# Editing an antibody Fv against a Lewinellaceae cold-shock protein

A lone histidine sits among the aromatic side chains on the strands of this Lewinellaceae cold-shock protein, with arginines nearby in a loop, a strand and a helix. Every binding verdict here rests on an assessment of predicted structures, so structures and outcomes alike are computed, not measured.

Target: MDSAPSFGTIVFYLPERGFGYLRLRGSREEFHFRRRNLLVATVRKGDLVRFVLRDGPQGYYADAIEPAGLA

Starting Fv: VH: EVQLLESGGGLEQPGGSLRLSCVVSGFTISEGDMNWVRQAPGKGLEWVAIISEDDGKTYHADSVKGRFTISRDDSKNTLFLQMNNLRAEDTAVYYCTTDVYYSLTKPHTFWGQGTLVTVSS VL: DIVMTQSPLSLPVSPGEPASISCRSTQSLQVDDYSMVDWYLQKPGQSPQLLIYLDSKRASGVPDRFSGSGSGTYFTLKISRVEAEDFGVYYCVQTLRVRLTFGQGTKLEIK

Co-folded model of the target and the binder:
Amino acid sequence: MDSAPSFGTIVFYLPERGFGYLRLRGSREEFHFRRRNLLVATVRKGDLVRFVLRDGPQGYYADAIEPAGLA
Amino acid sequence: EVQLLESGGGLEQPGGSLRLSCVVSGFTISEGDMNWVRQAPGKGLEWVAIISEDDGKTYHADSVKGRFTISRDDSKNTLFLQMNNLRAEDTAVYYCTTDVYYSLTKPHTFWGQGTLVTVSS
Amino acid sequence: DIVMTQSPLSLPVSPGEPASISCRSTQSLQVDDYSMVDWYLQKPGQSPQLLIYLDSKRASGVPDRFSGSGSGTYFTLKISRVEAEDFGVYYCVQTLRVRLTFGQGTKLEIK
């Protein structure tokens, strides 16, 4: 079972390179993400998103990134 | 532990062909961009080719376009560089390399130890 | 293609002294608050290793004597106090475009 969802804000997304960073709400922590981690075609600076932290072989990563809607 | 192991280098004549392999362990190559970067003896680093994790699109440096082809075999977790119509200026150590972002804030970059390609008559 | 130009190409320095290496790009590498430039060190006989990413962030295990700064088209790597293990060739690379381009390299060598 995945952990509870996390929320953040897109810092930037560079479509030509297929990666970006998002910032965790209430924190200075910034998470790298790739296009494959998006549930939508694209995101832009300032977008509010929800995401799930997953435990990968080399550490945690952000996945299942999608618009958060108003919560 | 992530390891990238290049092989397939050697001595070849101009106009010849070689196929380089990079066997990857410790992560799945379809989850990161994979690159070939070369370094001629005593010279700097030169990017050669990339295969994108996103959709498998490939890009090649102008100096090798039409002669070299990057590819991968996901079932063998192996990256390839097919090198045709070799020229003396292709003489270099060839590295496979990738960035892997499994730590929350910092990339992990991995480079193989390289395989030497020598092209001379 | 974006051309990356390093200066100097050779930098003799004594251990304990500071060092500074610059890199210029033919196009802006700025993406919002980040510059898309990385720095690598290649020690003799070794593969390159990442020192700095996104202009100013230190990679894992990189000592704080290494710092990066810059914006737009001009970037600097500084070593506050050179140690014996710091000698080798330093490369900047732009990561804005898929077609990566490296600077020519700067050889940091014992004076």

Numbering is sequential along each chain, not by an antibody scheme. Binder residues are marked heavy or light, and unmarked residues belong to the target. Each design is compared with the working design, the best so far.

## Design 1

Heavy tyrosine 101 to phenylalanine and heavy tyrosine 102 to arginine, both in CDR-H3, are together predicted to be harmless. The ring at heavy 101 still rests on His32. Heavy Arg102 gives up the tyrosine's packing along Gly56 to Gly59 and Tyr61 and only grazes Gln58 and Tyr60, suggesting that this packing is dispensable. The start remains the working design.

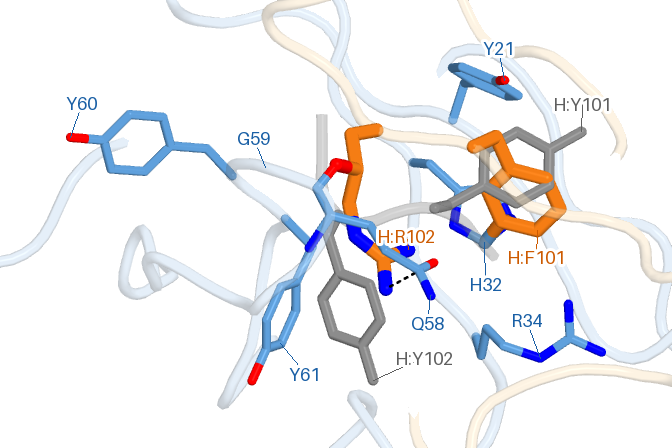
Heavy tyrosine 102 to arginine and tyrosine 101 to phenylalanine, old side chains gray and new orange, with target residues including His32, Gln58 and Tyr60 in blue. The close-ups each come from a single predicted structure, whose polar contacts are dashed; the description keeps to bonds found in a majority of the models.

## Design 2

Heavy aspartate 99 to tryptophan, heavy tyrosine 101 to phenylalanine and heavy tyrosine 102 to lysine are predicted to be harmless as a set. Neither residue at heavy 99 steadily touches the target, and His32 stays covered. Heavy Lys102 retains only Gln58, which heavy Phe27 now meets too. Nothing is carried forward.

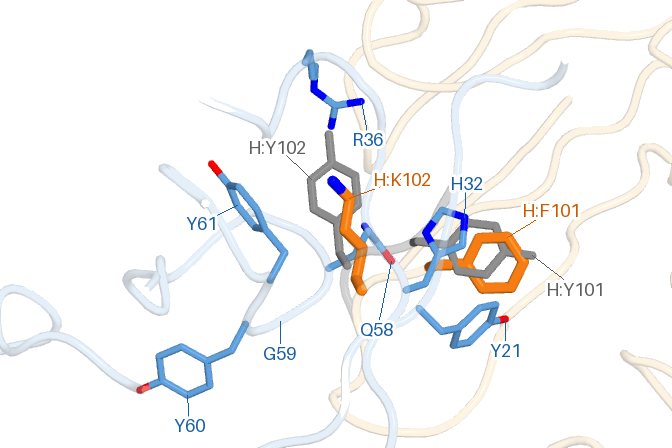
Heavy tyrosine 102 to lysine and tyrosine 101 to phenylalanine, with His32 and Gln58.

## Design 3

The prediction for heavy serine 103 to glycine with light tyrosine 34 to glycine is neutral. CDR-L1 loses the ring's packing on Val11 and Phe12 and its hydrogen bond to Glu30. CDR-H3 sheds some packing but gains backbone hydrogen bonds to Gln58, His32 and Tyr21, perhaps through glycine's flexibility. Gains may offset losses, and neither edit is kept.

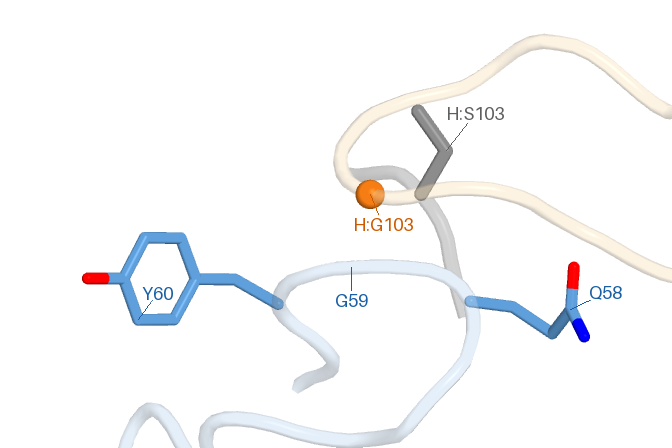
Heavy serine 103 to glycine, with Gln58, Gly59 and Tyr60.

## Design 4

Light leucine 100 to alanine, in CDR-L3, is predicted to be harmless. The leucine only brushes Arg17, so alanine's lack of contact probably costs little. The working design stands.

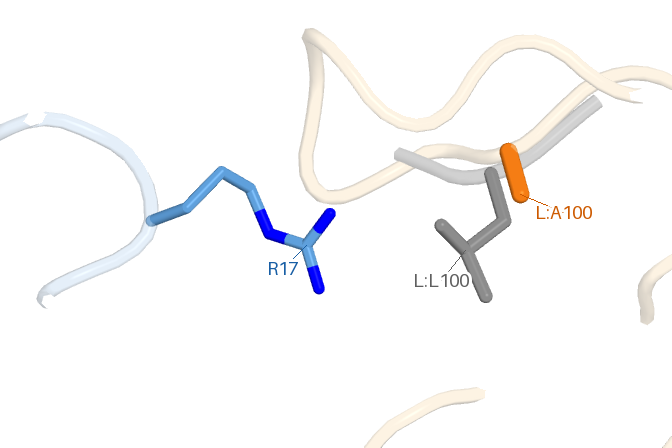
Light leucine 100 to alanine, with Arg17.

## Design 5

On its own, heavy tyrosine 101 to phenylalanine makes no predicted difference. Either ring lies against His32, so the hydroxyl seems unnecessary. Tyrosine stays.

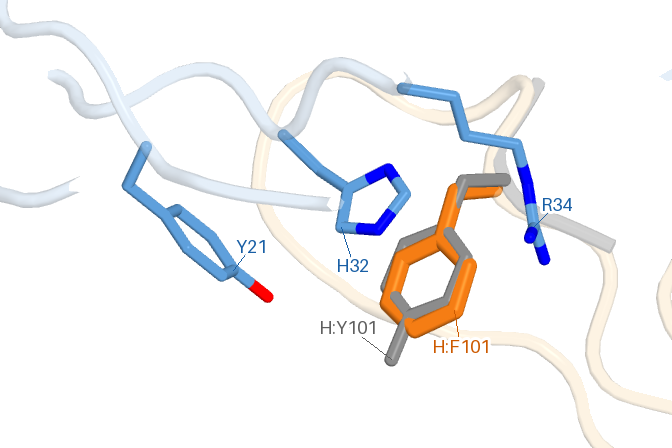
Heavy tyrosine 101 to phenylalanine, with Tyr21, His32 and Arg34.

## Design 6

Heavy glutamate 31 to leucine in CDR-H1 and light leucine 96 to isoleucine in CDR-L3 are together predicted to be helpful. Heavy 31 keeps its packing and backbone hydrogen bond to Arg36, and light 96 still meets Leu14, while heavy Tyr102 leaves Pro57, Gly59 and Tyr61. These contacts do not explain the gain, and neither edit can be credited alone. Both enter the working design.

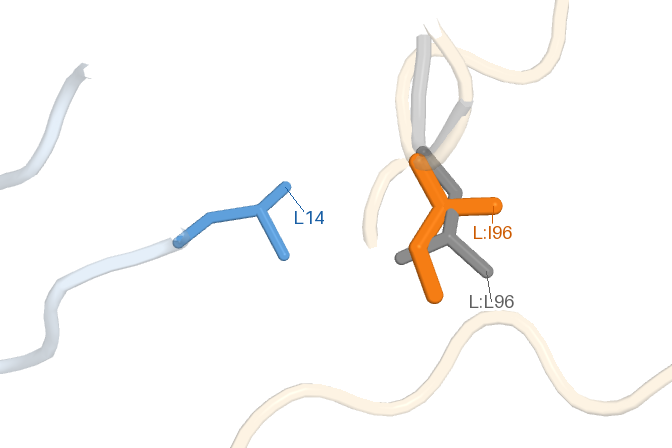
Light leucine 96 to isoleucine, with Leu14.

## Design 7

In CDR-L1, light methionine 36 to leucine is predicted to be harmless. The shorter side chain holds Phe12, but both it and light Ile96 lose Leu14. This hydrophobic patch apparently tolerates thinner coverage. Methionine is retained.

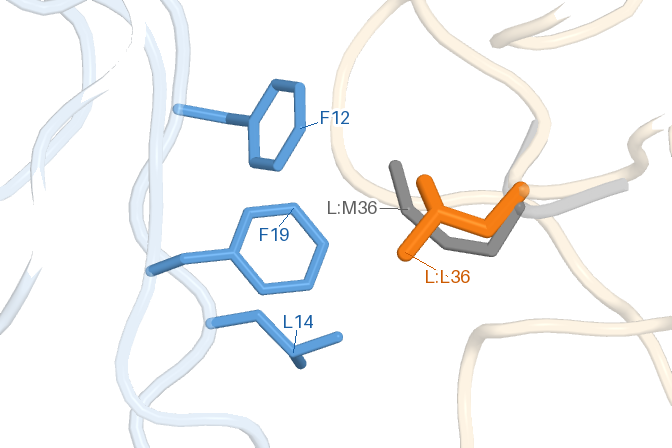
Light methionine 36 to leucine, with Phe12, Leu14 and Phe19.

## Design 8

In CDR-H2, heavy glutamate 53 to aspartate is predicted to be helpful. Both acids form salt bridges with Arg34 and Arg36, and aspartate drops the packing against Arg36. With no new contact to explain the gain, one possibility is that a shorter, less flexible acid is cheaper to hold in place. The edit is kept.

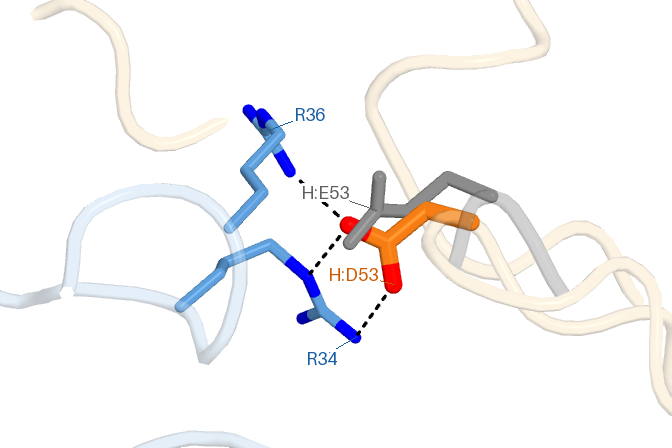
Heavy glutamate 53 to aspartate, with Arg34 and Arg36.

## Design 9

Pairing heavy tyrosine 101 to arginine with heavy leucine 104 to proline is predicted to be harmful. Heavy Arg101 still lies on His32 and heavy Pro104 on Phe31, but the packing and backbone hydrogen bond with Tyr60 disappear. Proline, which restricts the backbone and has no amide hydrogen, is a plausible cause, though untested alone. Both edits are dropped.

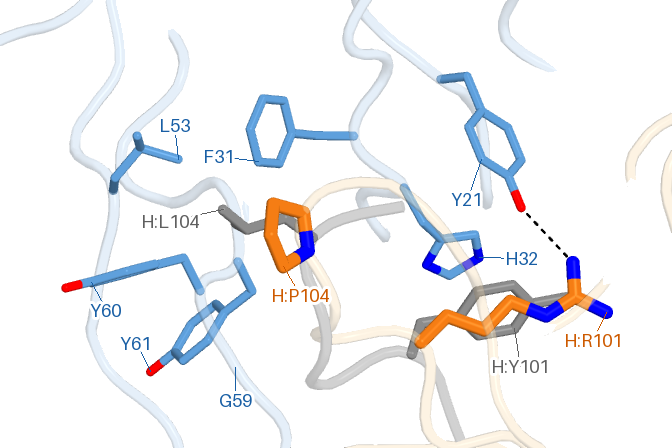
Heavy leucine 104 to proline and tyrosine 101 to arginine, with Phe31, His32 and Tyr60.

## Design 10

Heavy leucine 31 to phenylalanine, light valine 98 to methionine and light leucine 100 to arginine are predicted to be harmless overall. Heavy Phe31 trades Arg36 for Pro57, light Met98 keeps Arg17 but loses Glu16, and light Arg100 brings a like charge near Arg17. A new salt bridge from heavy Asp99 to Arg17 may compensate. The working design is unchanged.

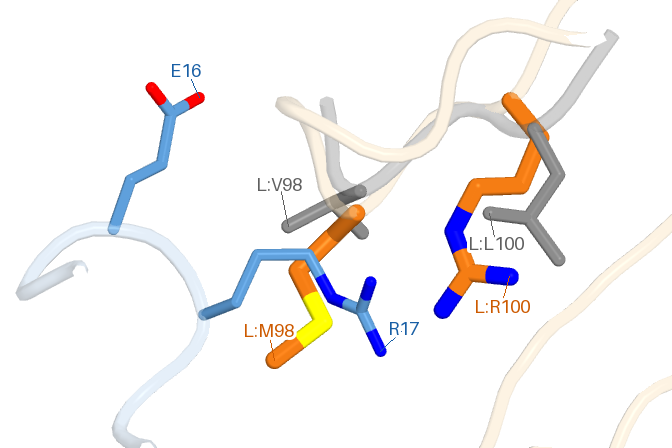
Light valine 98 to methionine and leucine 100 to arginine, with Glu16 and Arg17.

## Design 11

Together, heavy tyrosine 101 to arginine, heavy proline 107 to glutamine and light valine 31 to tyrosine are predicted to be helpful. Heavy Arg101 extends the His32 packing to Phe19 and Tyr21 and adds a backbone hydrogen bond to His32. Arginine's flat, charged tip suits aromatic rings, which may outweigh repulsion from nearby Arg17 and Arg34.

Light Tyr31 keeps Phe12 and Leu14, reaches Tyr13 and hydrogen-bonds to its backbone. Heavy Gln107, like the proline, only skims Tyr21, while heavy Leu104 moves from Phe31 and Tyr60 to Tyr21 and Glu30. This design cannot apportion the credit, and all three edits are carried forward.

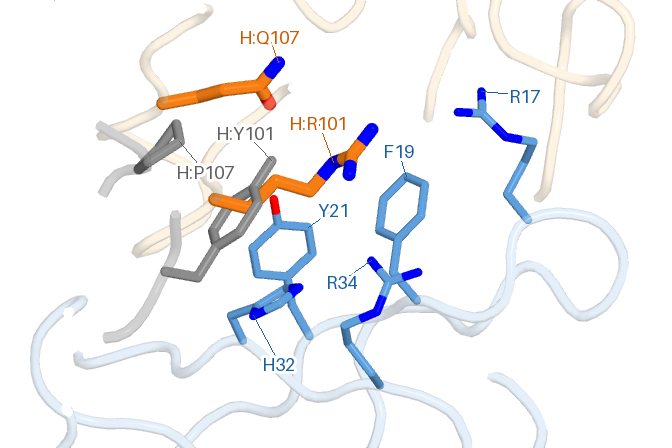
Heavy tyrosine 101 to arginine and proline 107 to glutamine, with Phe19, Tyr21 and His32.

## Design 12

Heavy aspartate 54 to glycine with light tyrosine 31 to histidine is predicted to be harmless. Light His31 reproduces the tyrosine's contacts, including the bond to the Tyr13 backbone. Heavy Gly54 loses the packing and salt bridge with Arg35, which therefore look expendable. Neither edit is adopted.

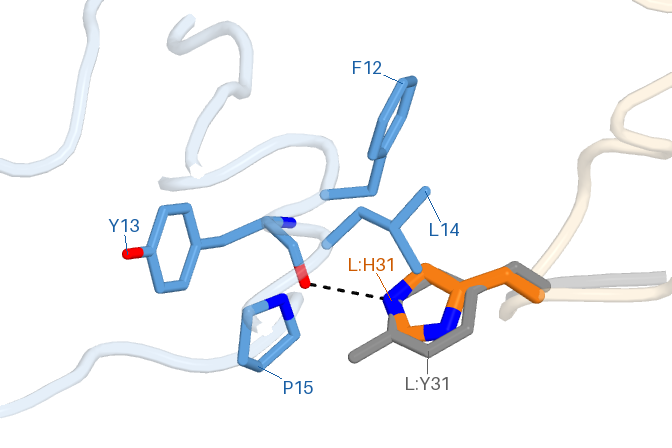
Light tyrosine 31 to histidine, with Phe12, Tyr13 and Leu14.

## Design 13

Combining heavy aspartate 54 to glycine with heavy valine 100 to phenylalanine is predicted to be harmful. The Arg35 bridge goes again, while heavy Phe100 meets Gln58 as valine does. Since the glycine is tolerated in design 12, suspicion falls on the bulky ring in CDR-H3, although its contacts show no clear fault. The pair is discarded.

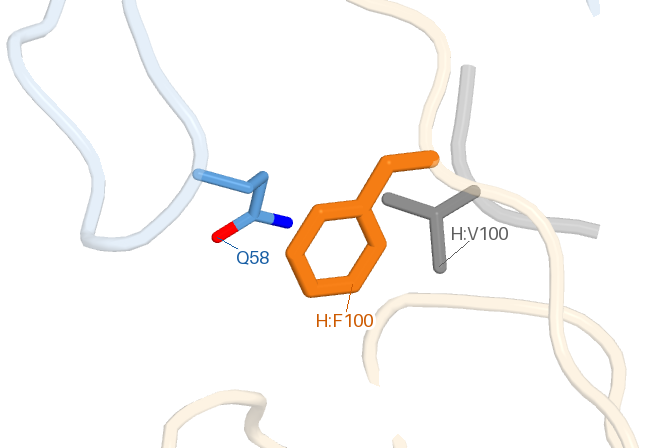
Heavy valine 100 to phenylalanine, with Gln58.

## Design 14

For heavy glycine 32 to glutamate, heavy valine 100 to isoleucine and light threonine 95 to aspartate, the predicted effect is neutral. Heavy Glu32 loses glycine's faint touch on Arg34, and heavy Ile100 stays on Gln58. Light Asp95 adds a salt bridge to its backbone hydrogen bond with Arg17, without net benefit to the set. None is kept.

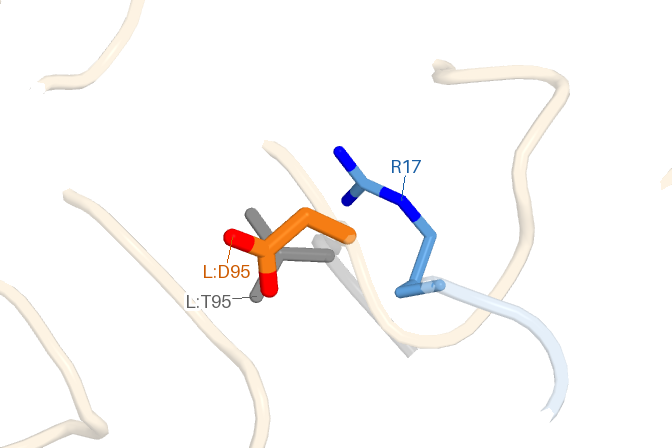
Light threonine 95 to aspartate, with Arg17.

## Design 15

Heavy arginine 101 to tyrosine, a return to the starting residue, is predicted to be harmful. Tyrosine still covers Phe19, Tyr21 and His32 and removes the crowding of like charges. However, the backbone hydrogen bond to His32 goes, and light Met36 leaves Phe12 and Leu14. This isolates arginine's value in the working design, possibly in seating the loop and the neighboring light chain. Arginine stays.

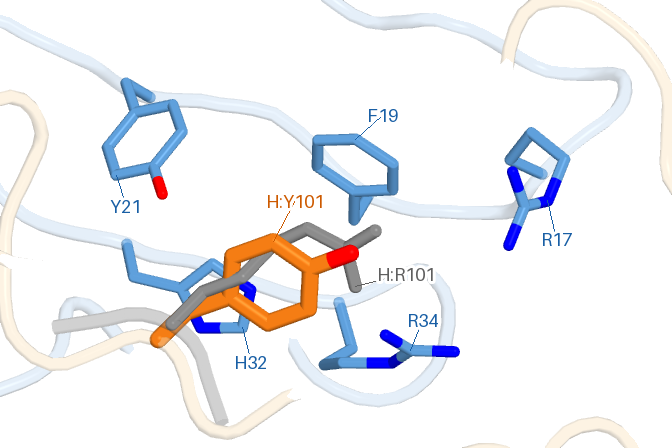
Heavy arginine 101 to tyrosine, with Phe19, Tyr21 and His32.

## Design 16

Heavy glycine 32 to aspartate, in CDR-H1, is predicted to be harmless. A glancing contact with Arg34 becomes packing and a salt bridge. Heavy Asp33 and heavy Asp53 already pair with that arginine, so another acid may be redundant. Glycine remains.

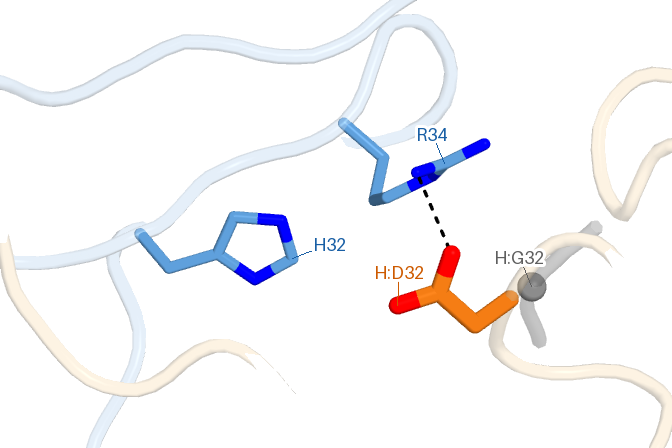
Heavy glycine 32 to aspartate, with His32 and Arg34.

## Design 17

Heavy leucine 104 to phenylalanine with light threonine 95 to glutamate is predicted to be harmful. The ring adds Val11 and Phe12 to its contacts with Tyr21 and Glu30, and light Glu95 gains a salt bridge to Arg17, but heavy Arg101 loses Tyr21. The larger ring may displace the arginine, though the glutamate could also be responsible. Both edits are dropped.

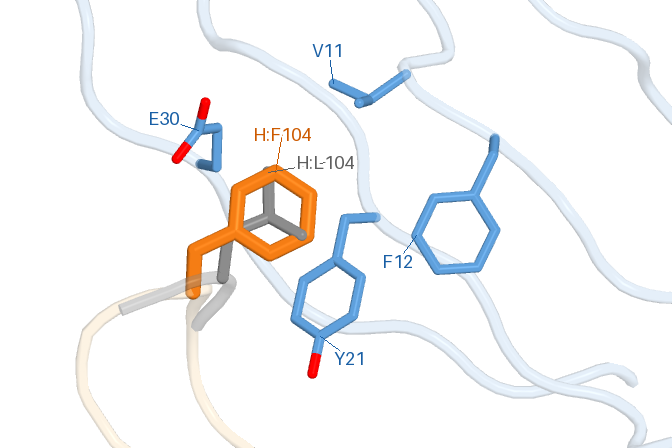
Heavy leucine 104 to phenylalanine, with Val11, Phe12, Tyr21 and Glu30.

## The final design

Design 11 is the best overall and is predicted to be far better than the start, with a confidently modelled interface. It carries heavy Leu31, heavy Asp53, heavy Arg101, heavy Gln107, light Tyr31 and light Ile96.

Final Fv: VH: EVQLLESGGGLEQPGGSLRLSCVVSGFTISLGDMNWVRQAPGKGLEWVAIISDDDGKTYHADSVKGRFTISRDDSKNTLFLQMNNLRAEDTAVYYCTTDVRYSLTKQHTFWGQGTLVTVSS VL: DIVMTQSPLSLPVSPGEPASISCRSTQSLQYDDYSMVDWYLQKPGQSPQLLIYLDSKRASGVPDRFSGSGSGTYFTLKISRVEAEDFGVYYCVQTIRVRLTFGQGTKLEIK

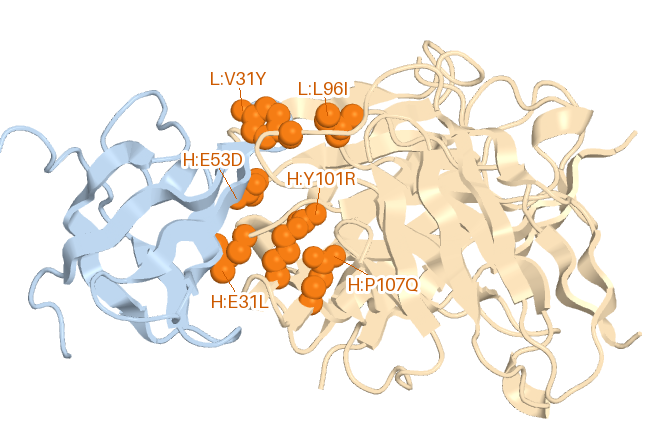
The final complex, target pale blue and binder pale orange, with side chains that differ from the start as orange spheres.

## What this target wants

The predictions favor arginine at heavy 101, lying across Phe19, Tyr21 and His32 with its backbone bonded to the histidine. Beside it, they favor moderate aliphatic side chains: valine or isoleucine at heavy 100 and leucine at heavy 104.

Acids meet the target's arginines. Heavy Asp33 pairs with Arg17 and Arg34, and at heavy 53 aspartate is preferred to glutamate for Arg34 and Arg36. Heavy Leu31 holds Arg36 by packing and through its backbone, without needing a charge.

On the light chain, the models favor a hydrogen-bonding ring, tyrosine or histidine, at light 31 over Phe12 to Leu14, supported by a hydrophobic residue at light 36. CDR-L3 attends to Glu16 and Arg17.

The predictions argue against restoring tyrosine at heavy 101 in the final setting. Less certainly, because each comes with another edit, they disfavor proline or phenylalanine at heavy 104, phenylalanine at heavy 100 and glutamate at light 95. Designs that add further salt bridges to Arg17 or Arg34 from heavy 32 or light 95 show no predicted gain, so extra contacts alone are a poor guide.